# Substitutions in a nanobody designed against ATR3

The target is NADPH-dependent diflavin oxidoreductase 1 (ATR3) from Arabidopsis thaliana.

Target sequence: KPDCFLKMTRNEVLTKAESTKDVRHFEFQFVSSTIEYEVGDVVELLPSQNSSVVDAFIERCGLDPESFITVGPRETENSSFSEEMITQIPIKLKTFVELTMDVTSASPRRYFFEIMSFYATAEHEKERLQYFASPEGRDDLYNYNQKERRSILEVLEDFPSVQIPFDWLVQLVPPLKPRAFSISSSPLAHPAAVHLTVSIVSWITPYKRTRKGLCSSWLASLAPEQEVNIPVWFHKGSLPAPSQSLP

Starting nanobody, numbered sequentially rather than by an antibody scheme: QVQLQESGGGLVQPGGSLRLSCAASGFTFEDYAMHWVRQAPGEGREWVSEIAYSAGRTYYADSVKGRFTIARDNVKNTLYLLMDSLKSDDTAVYYCARDGNYWDTPYIFNSWGQGTQVTVSS

Predicted starting complex, target first:
């Protein structure tokens, strides 16, 4: 559950045209409620995924985007209280995928390939997937999947005979996670506002595929006049990270 | 819960050697690429080295190539950094980090240890 929502009010390119880096200054305003913060605190923003990619994933998996599903919380406590936490709130399948399953910027884990092998109907695909899941295949899996940063959709397209039930997909597809940014504004100078300085993430994989960071590129694509409410969470102090602010 | 604990740092003279260790728990260690990252006083964090799932592939920053060796023991769930020919500019806190499966650079290392201090001085 988000702490609140923000909407973008400014998107300004800070880097010079000749620079190979793309650094932006973003300004946001609170939508309905404000959160007290200090300079140097962290905000996490839940990014929006490209709708056409989500649609392609749903189609590839043979699912109906307009169907309704129910999802309950999972508890590790083995008690009757855990059963009362299950909610029966229906949600469209497409909405659930867009908000909770990272189909655009995360790579599957080895166990995903093992489960795919059980659902492959082409023998050559099953054998390849079993190899990837085996100790002998682990370095090849690393190069194929992790080093190339293949998405769930890209992997599924390489193994077209595989049809995984949605229950497995929910368990195996990495969750869509908020991304953290250091707040550059002071609430004394800018009450009810949040400012961020963000480097737009991009790199090229060994096989020359261009990959872009989901959240930074999504933020760069937003126009300030749009009425996009961004779910956010606030945290005190800095989160450990290799680089939060790069020119 | 993911836990990473570095050890093996210390004070060493230039040209000396150290072996850092990182004990891992709370996740399936062999399913993740692992990294060493360092932070010198007053500087940002610098990536040092990466090792694939089963030790078959290793990668190094130019500043340490030929001097440092990354290794892992998937039975003991332990990551290592063997540092030879140490220089004063290798002085830093060294962190082990688990590779994230997410592509955004701020999140590529989503789990970190507490760090171990390496000081190289005469």
């Amino acid at each position: 559950k988000p702490d609140c929502f923000l909407k973008m009010t400014r998107n300004e390119v800070l880097t010079k045209a000749e620079s190979t880096k793309d650094v932006r200054h973003f300004e946001f305003q609170f939508v309905s409620s404000t959160i007290e913060y200090e300079v140097g605190d962290v905000v996490e923003l839940l990014p929006s995924q490209n709708s056409s990619v989500v649609d392609a994933f749903i189609e590839r998996c043979g699912l109906d985007p307009e169907s309704f599903i129910t999802v309950g919380p999972r508890e590790t406590e083995n008690s009757s209280f855990s059963e009362e936490m299950i909610t029966q709130i229906p949600i469209k399948l497409k909405t659930f995928v867009e908000l909770t399953m990272d189909v655009t910027s995360a790579s599957p884990r080895r166990y995903f390939f093992e489960i795919m092998s059980f659902y492959a109907t082409a023998e050559h695909e099953k054998e390849r997937l079993q190899y990837f899941a085996s100790p002998e295949g682990r370095d090849d899996l690393y190069n194929y999947n992790q080093k190339e940063r293949r998405s769930i959709l890209e992997v599924l397209e390489d193994f077209p005979s595989v049809q995984i039930p949605f229950d497995w997909l929910v368990q195996l597809v990495p969750p869509l996670k908020p991304r953290a940014f250091s707040i550059s504004s002071s609430p004394l100078a800018h009450p009810a506002a949040v400012h961020l300085t963000v480097s737009i993430v991009s790199w090229i994989t060994p096989y020359k595929r261009t990959r872009k960071g989901l959240c930074s590129s999504w933020l760069a694509s937003l126009a300030p006049e749009q009425e996009v409410n961004i779910p956010v969470w606030f945290h005190k102090g800095s989160l450990p990270a290799p680089s939060q602010s790069l020119p | 819960q993911v836990q990473l604990q570095e050890s093996g740092g210390g004070l060493v003279q230039p040209g000396g050697s150290l072996r850092l260790s990182c004990a891992a728990s709370g996740f399936t260690f062999e399913d993740y690429a692992m990294h060493w990252v360092r932070q010198a006083p007053g500087e940002g964090r610098e990536w040092v080295s990466e090792i694939a799932y089963s030790a078959g592939r290793t990668y190094y920053a130019d500043s340490v190539k030929g001097r440092f060796t990354i290794a892992r023991d998937n039975v003991k769930n332990t990551l290592y950094l063997l540092m030879d020919s140490l220089k004063s500019d290798d002085t830093a806190v060294y962190y082990c980090a688990r590779d994230g499966n997410y592509w955004d650079t701020p999140y590529i290392f989503n789990s970190w240890g507490q760090g171990t201090q390496v000081t190289v001085s005469s």

Every structure and binding outcome here is computed, and none is measured.

## Trial 1: N110D

Q: The binder's N110, in CDR3, has no stable contact with the target. Is N110D likely to strengthen binding?

A: Yes, predicted binding improves greatly. D110 also lacks a stable partner, although binder D99 and N101 gain hydrogen bonds to target R109. A negative charge may suit this basic region. N110D joins the parent sequence, the best design so far and the base for the next trial.

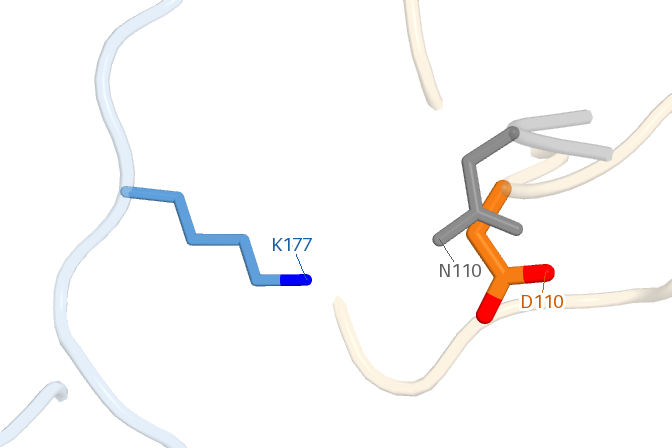
N110D near target K177, with the old side chain gray, the new one orange and the target blue. Here and below, any dashes link polar atoms that lie close in one sampled model; the description keeps to bonds found in a majority of the models.

## Trial 2: D99Q

Q: Binder D99, in CDR3, forms a salt bridge with target R149 and a backbone hydrogen bond to target R109. Suppose someone swaps in D99Q. Would that be an upgrade?

A: No, a large predicted downgrade. The binder cannot be placed reliably, so its new contacts are unknown. Losing the charge that pairs with R149 is a plausible cause.

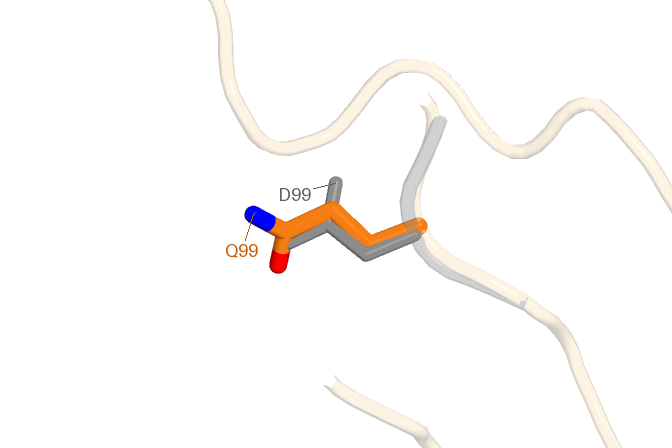
D99Q, with the old binder overlaid on the new pose.

## Trial 3: Y102T

Q: Binder Y102, in CDR3, rests against target D102, A106, P174, P175 and K177 and hydrogen-bonds to the P175 backbone. Does Y102T compromise binding relative to the parent sequence?

A: Yes, it compromises predicted binding. T102 touches target R179 instead, and the binder shifts. Threonine is probably too short to replace the ring and its hydroxyl.

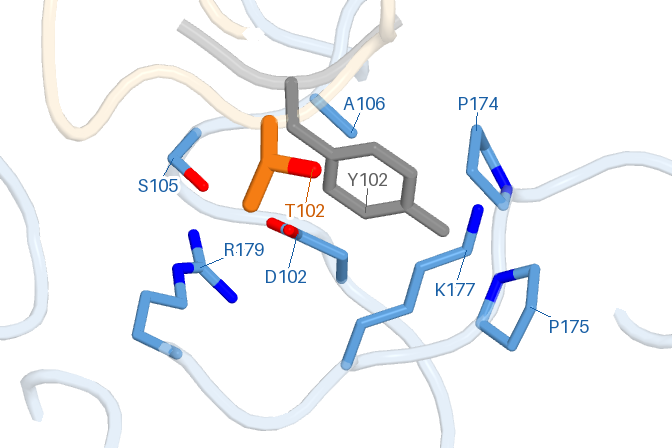
Y102T among target D102, A106, P174, P175, K177 and R179.

## Trial 4: D99E

Q: Binder D99 still bonds to target R109 and R149. Up, down, or flat: binding after D99E?

A: Up, by a large predicted margin. E99 lies against target Y142 and hydrogen-bonds to it and to Q146. The extra methylene likely brings these partners within reach while preserving the charge. D99E is carried forward.

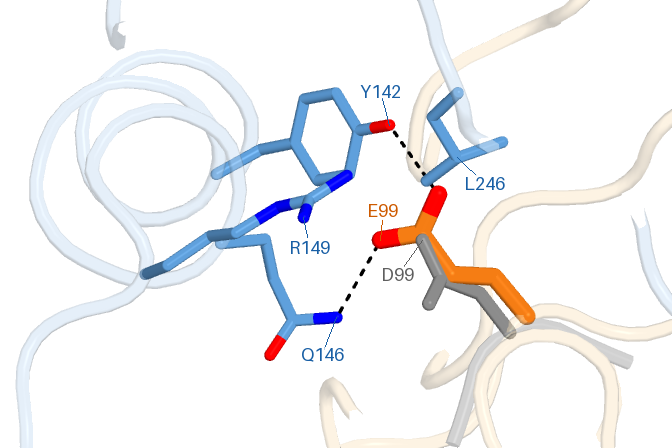
D99E with target Y142, Q146, R149 and L246.

## Trial 5: A52L + Y102I

Q: Binder A52, in CDR2, touches target Y142, while binder Y102 meets target A106, P174, P175 and K177. True or false: A52L + Y102I strengthens binding.

A: False; modelled binding gets much weaker. The binder moves, with L52 touching target D139 and Y142 and I102 retaining only K177. Losing the tyrosine probably hurts, as in trial 3, but neither substitution is isolated.

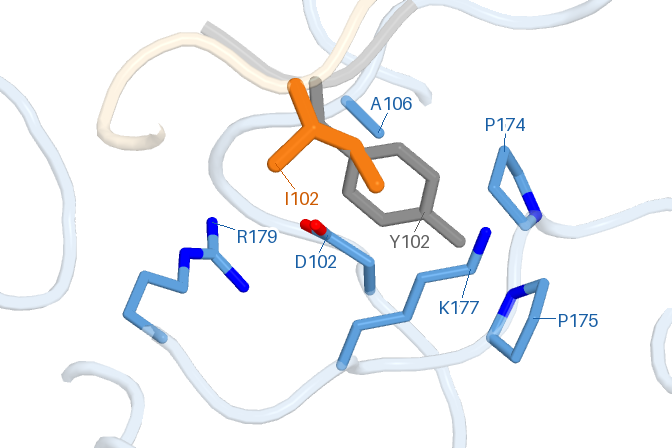
Y102I among target A106, P174, P175 and K177.

## Trial 6: D110I

Q: Binder D110 has no consistent target partner. Is D110I likely to strengthen binding?

A: No, it is predicted to weaken it severely. No reliable placement emerges, so contacts cannot explain the result. With aspartate ahead of both asparagine and isoleucine, charge seems to matter here.

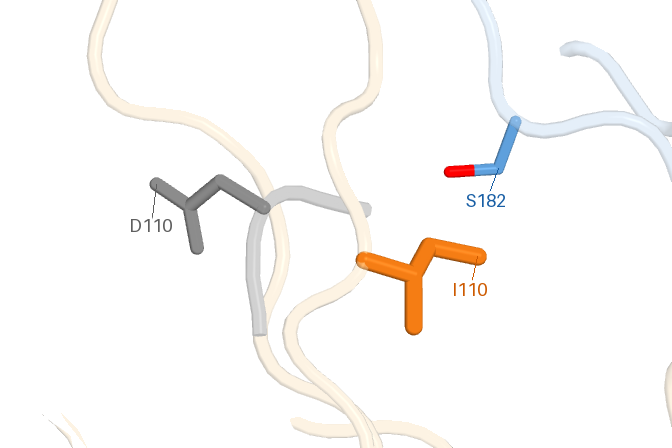
D110I near target S182, with the old binder overlaid on the new pose.

## Trial 7: S54Y + P106L

Q: Binder S54, in CDR2, hydrogen-bonds to target D139 through backbone and side chain. Binder P106, in CDR3, grazes target A180 and S243. Would swapping in S54Y + P106L be an upgrade?

A: No, a predicted downgrade. Y54 leans on target P135 and R138, and L106 on target A180. The cost could come from the lost D139 bonds or from losing proline's restraint on the loop.

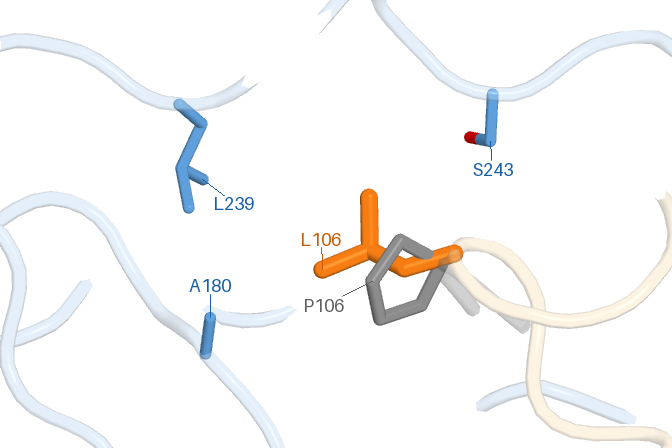
P106L with target A180, L239 and S243.

## Trial 8: A52Y + N101D

Q: Binder A52 touches target Y142. Binder N101, in CDR3, hydrogen-bonds to the target's S107 backbone and rests against S107 and R109. Does A52Y + N101D compromise binding?

A: No, predicted binding roughly matches the parent sequence, which stays. In a shifted pose, Y52 reaches target D139, Y142, N143 and K147, while D101 gains a salt bridge to target R109 and a hydrogen bond to Q146. Lost framework contacts may offset these gains.

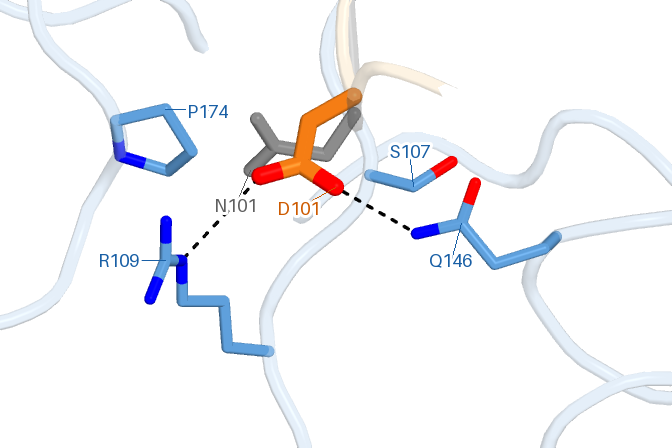
N101D with target S107, R109, Q146 and P174.

## Trial 9: A52S + A55G

Q: In the binder's CDR2, A52 sits against target Y142 and A55 has no lasting contact. Up, down, or flat: binding after A52S + A55G?

A: Slightly up, in the prediction. S52 keeps Y142 and adds a hydrogen bond to target D139, which G55 brushes. The small hydroxyl or glycine's flexibility may help, but their effects cannot be separated. Both enter the parent sequence.

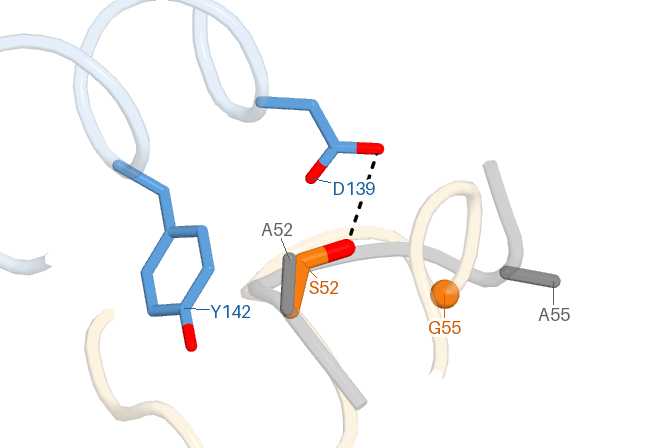
A52S + A55G beside target D139 and Y142.

## Trial 10: Y53T

Q: Binder Y53, in CDR2, lies across target R138, L141, Y142 and Q146, and its backbone bonds to D139. True or false: Y53T strengthens binding.

A: False; computed binding gets far weaker. T53 only skims R138 and Y142. A small side chain probably cannot cover this helical surface as the ring does.

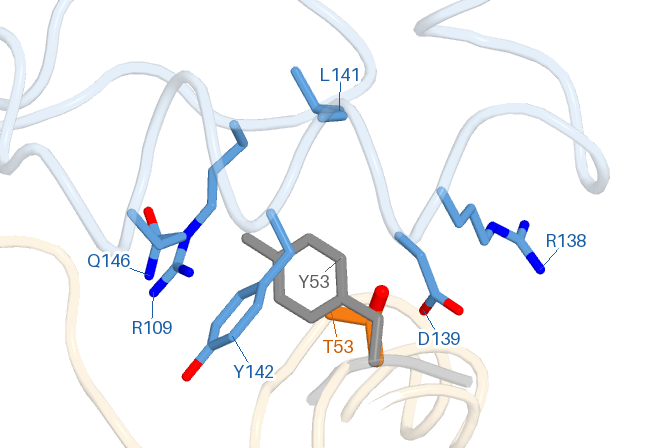
Y53T with target R138, D139, L141, Y142 and Q146.

## Trial 11: I108D

Q: Binder I108, in CDR3, makes no persistent target contact. Is I108D likely to strengthen binding?

A: Yes, though the predicted gain is slight. D108 just reaches target Q244, while binder E99 gains a salt bridge with target R149 and binder P106 engages target R149 and W203. The benefit may be indirect, through how the loop settles. I108D is kept.

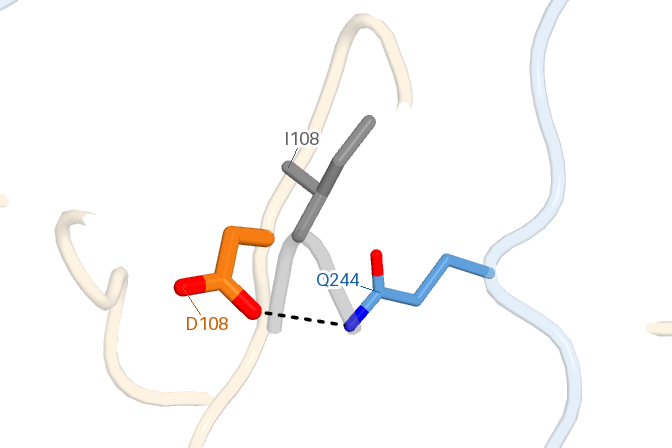
I108D beside target Q244.

## Trial 12: G56I

Q: The backbone of binder G56, in CDR2, hydrogen-bonds to target D139. Suppose someone swaps in G56I. Would that be an upgrade?

A: No, a downgrade in predicted binding. I56 makes only glancing contact with D139, and binder Y53 also loses its backbone bond there. A branched side chain may distort a turn that suits glycine.

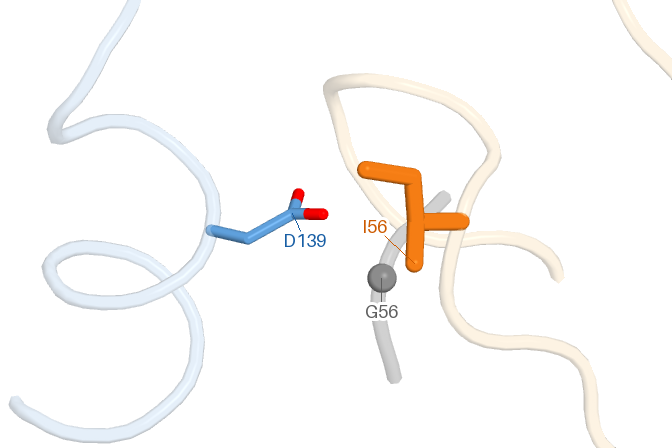
G56I beside target D139.

## Trial 13: S54Y

Q: Binder S54 now bonds to target D139 through its backbone alone. Does S54Y compromise binding?

A: No, modelled binding about matches the parent sequence, which keeps serine. Y54 retains that bond and also touches target R138. This hints that P106L is the liability in trial 7, although the parent sequence differs.

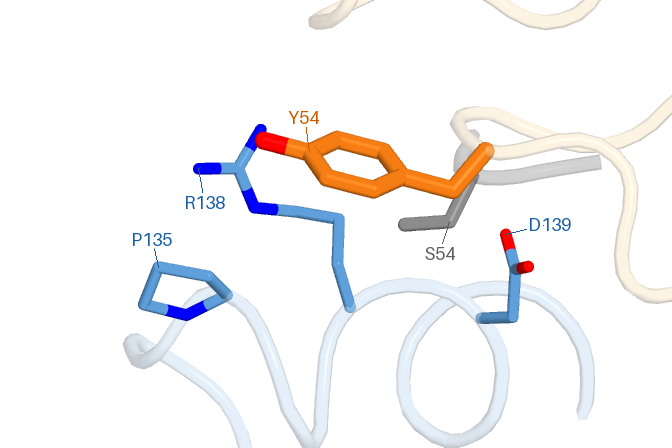
S54Y with target P135, R138 and D139.

## Trial 14: R57Y

Q: Binder R57, in CDR2, touches target D139 and N143 and forms a salt bridge with D140. Up, down, or flat: binding after R57Y?

A: Essentially flat, as predicted binding goes, so R57 stays. Y57 still meets D139 and N143, suggesting that the salt bridge is dispensable or compensated elsewhere.

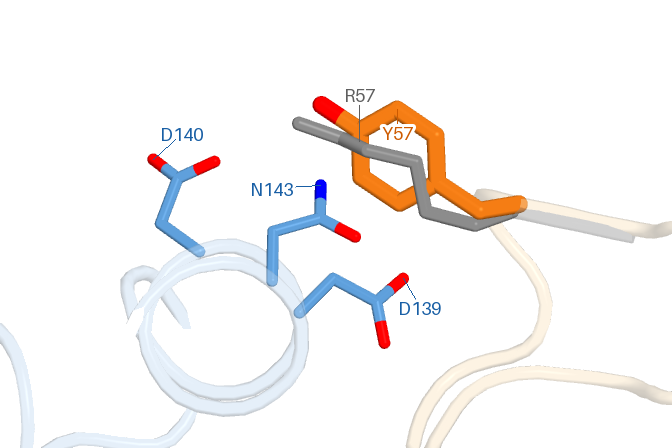
R57Y with target D139, D140 and N143.

## What the target wants from a binder

The best design, from trial 11, carries A52S + A55G + D99E + I108D + N110D. It is predicted to bind far better than the start, with a confidently modelled interface.

Final sequence: QVQLQESGGGLVQPGGSLRLSCAASGFTFEDYAMHWVRQAPGEGREWVSEISYSGGRTYYADSVKGRFTIARDNVKNTLYLLMDSLKSDDTAVYYCAREGNYWDTPYDFDSWGQGTQVTVSS

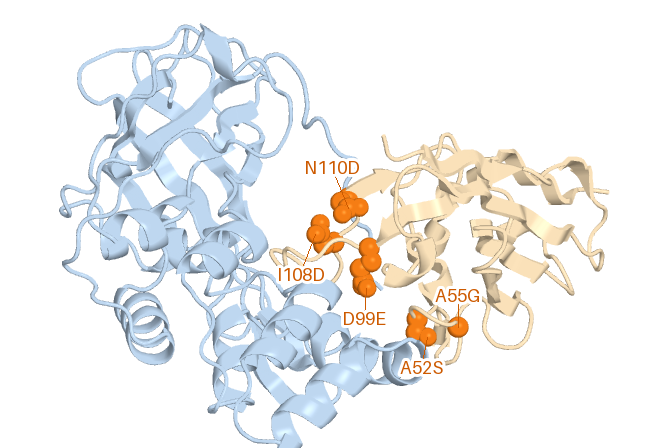
The final complex, with the target pale blue, the binder pale orange and the substituted side chains as orange spheres.

The predictions favor acidic side chains at binder positions 99 and 110. In the final model, E99 reaches target Q146 and R149, and D110 forms a salt bridge with target R109. They also favor tyrosine at binder 53, against the target helix around Y142, and at binder 102, against target P174 and P175.

Smaller predicted gains come from aspartate at binder 108 and from serine at 52 together with glycine at 55. Binder positions 54 and 57 each tolerate tyrosine. The predictions argue against neutralizing 99 or 110, shrinking the tyrosine at 53 or 102, or adding bulk at G56, where the binder's backbone meets target D139.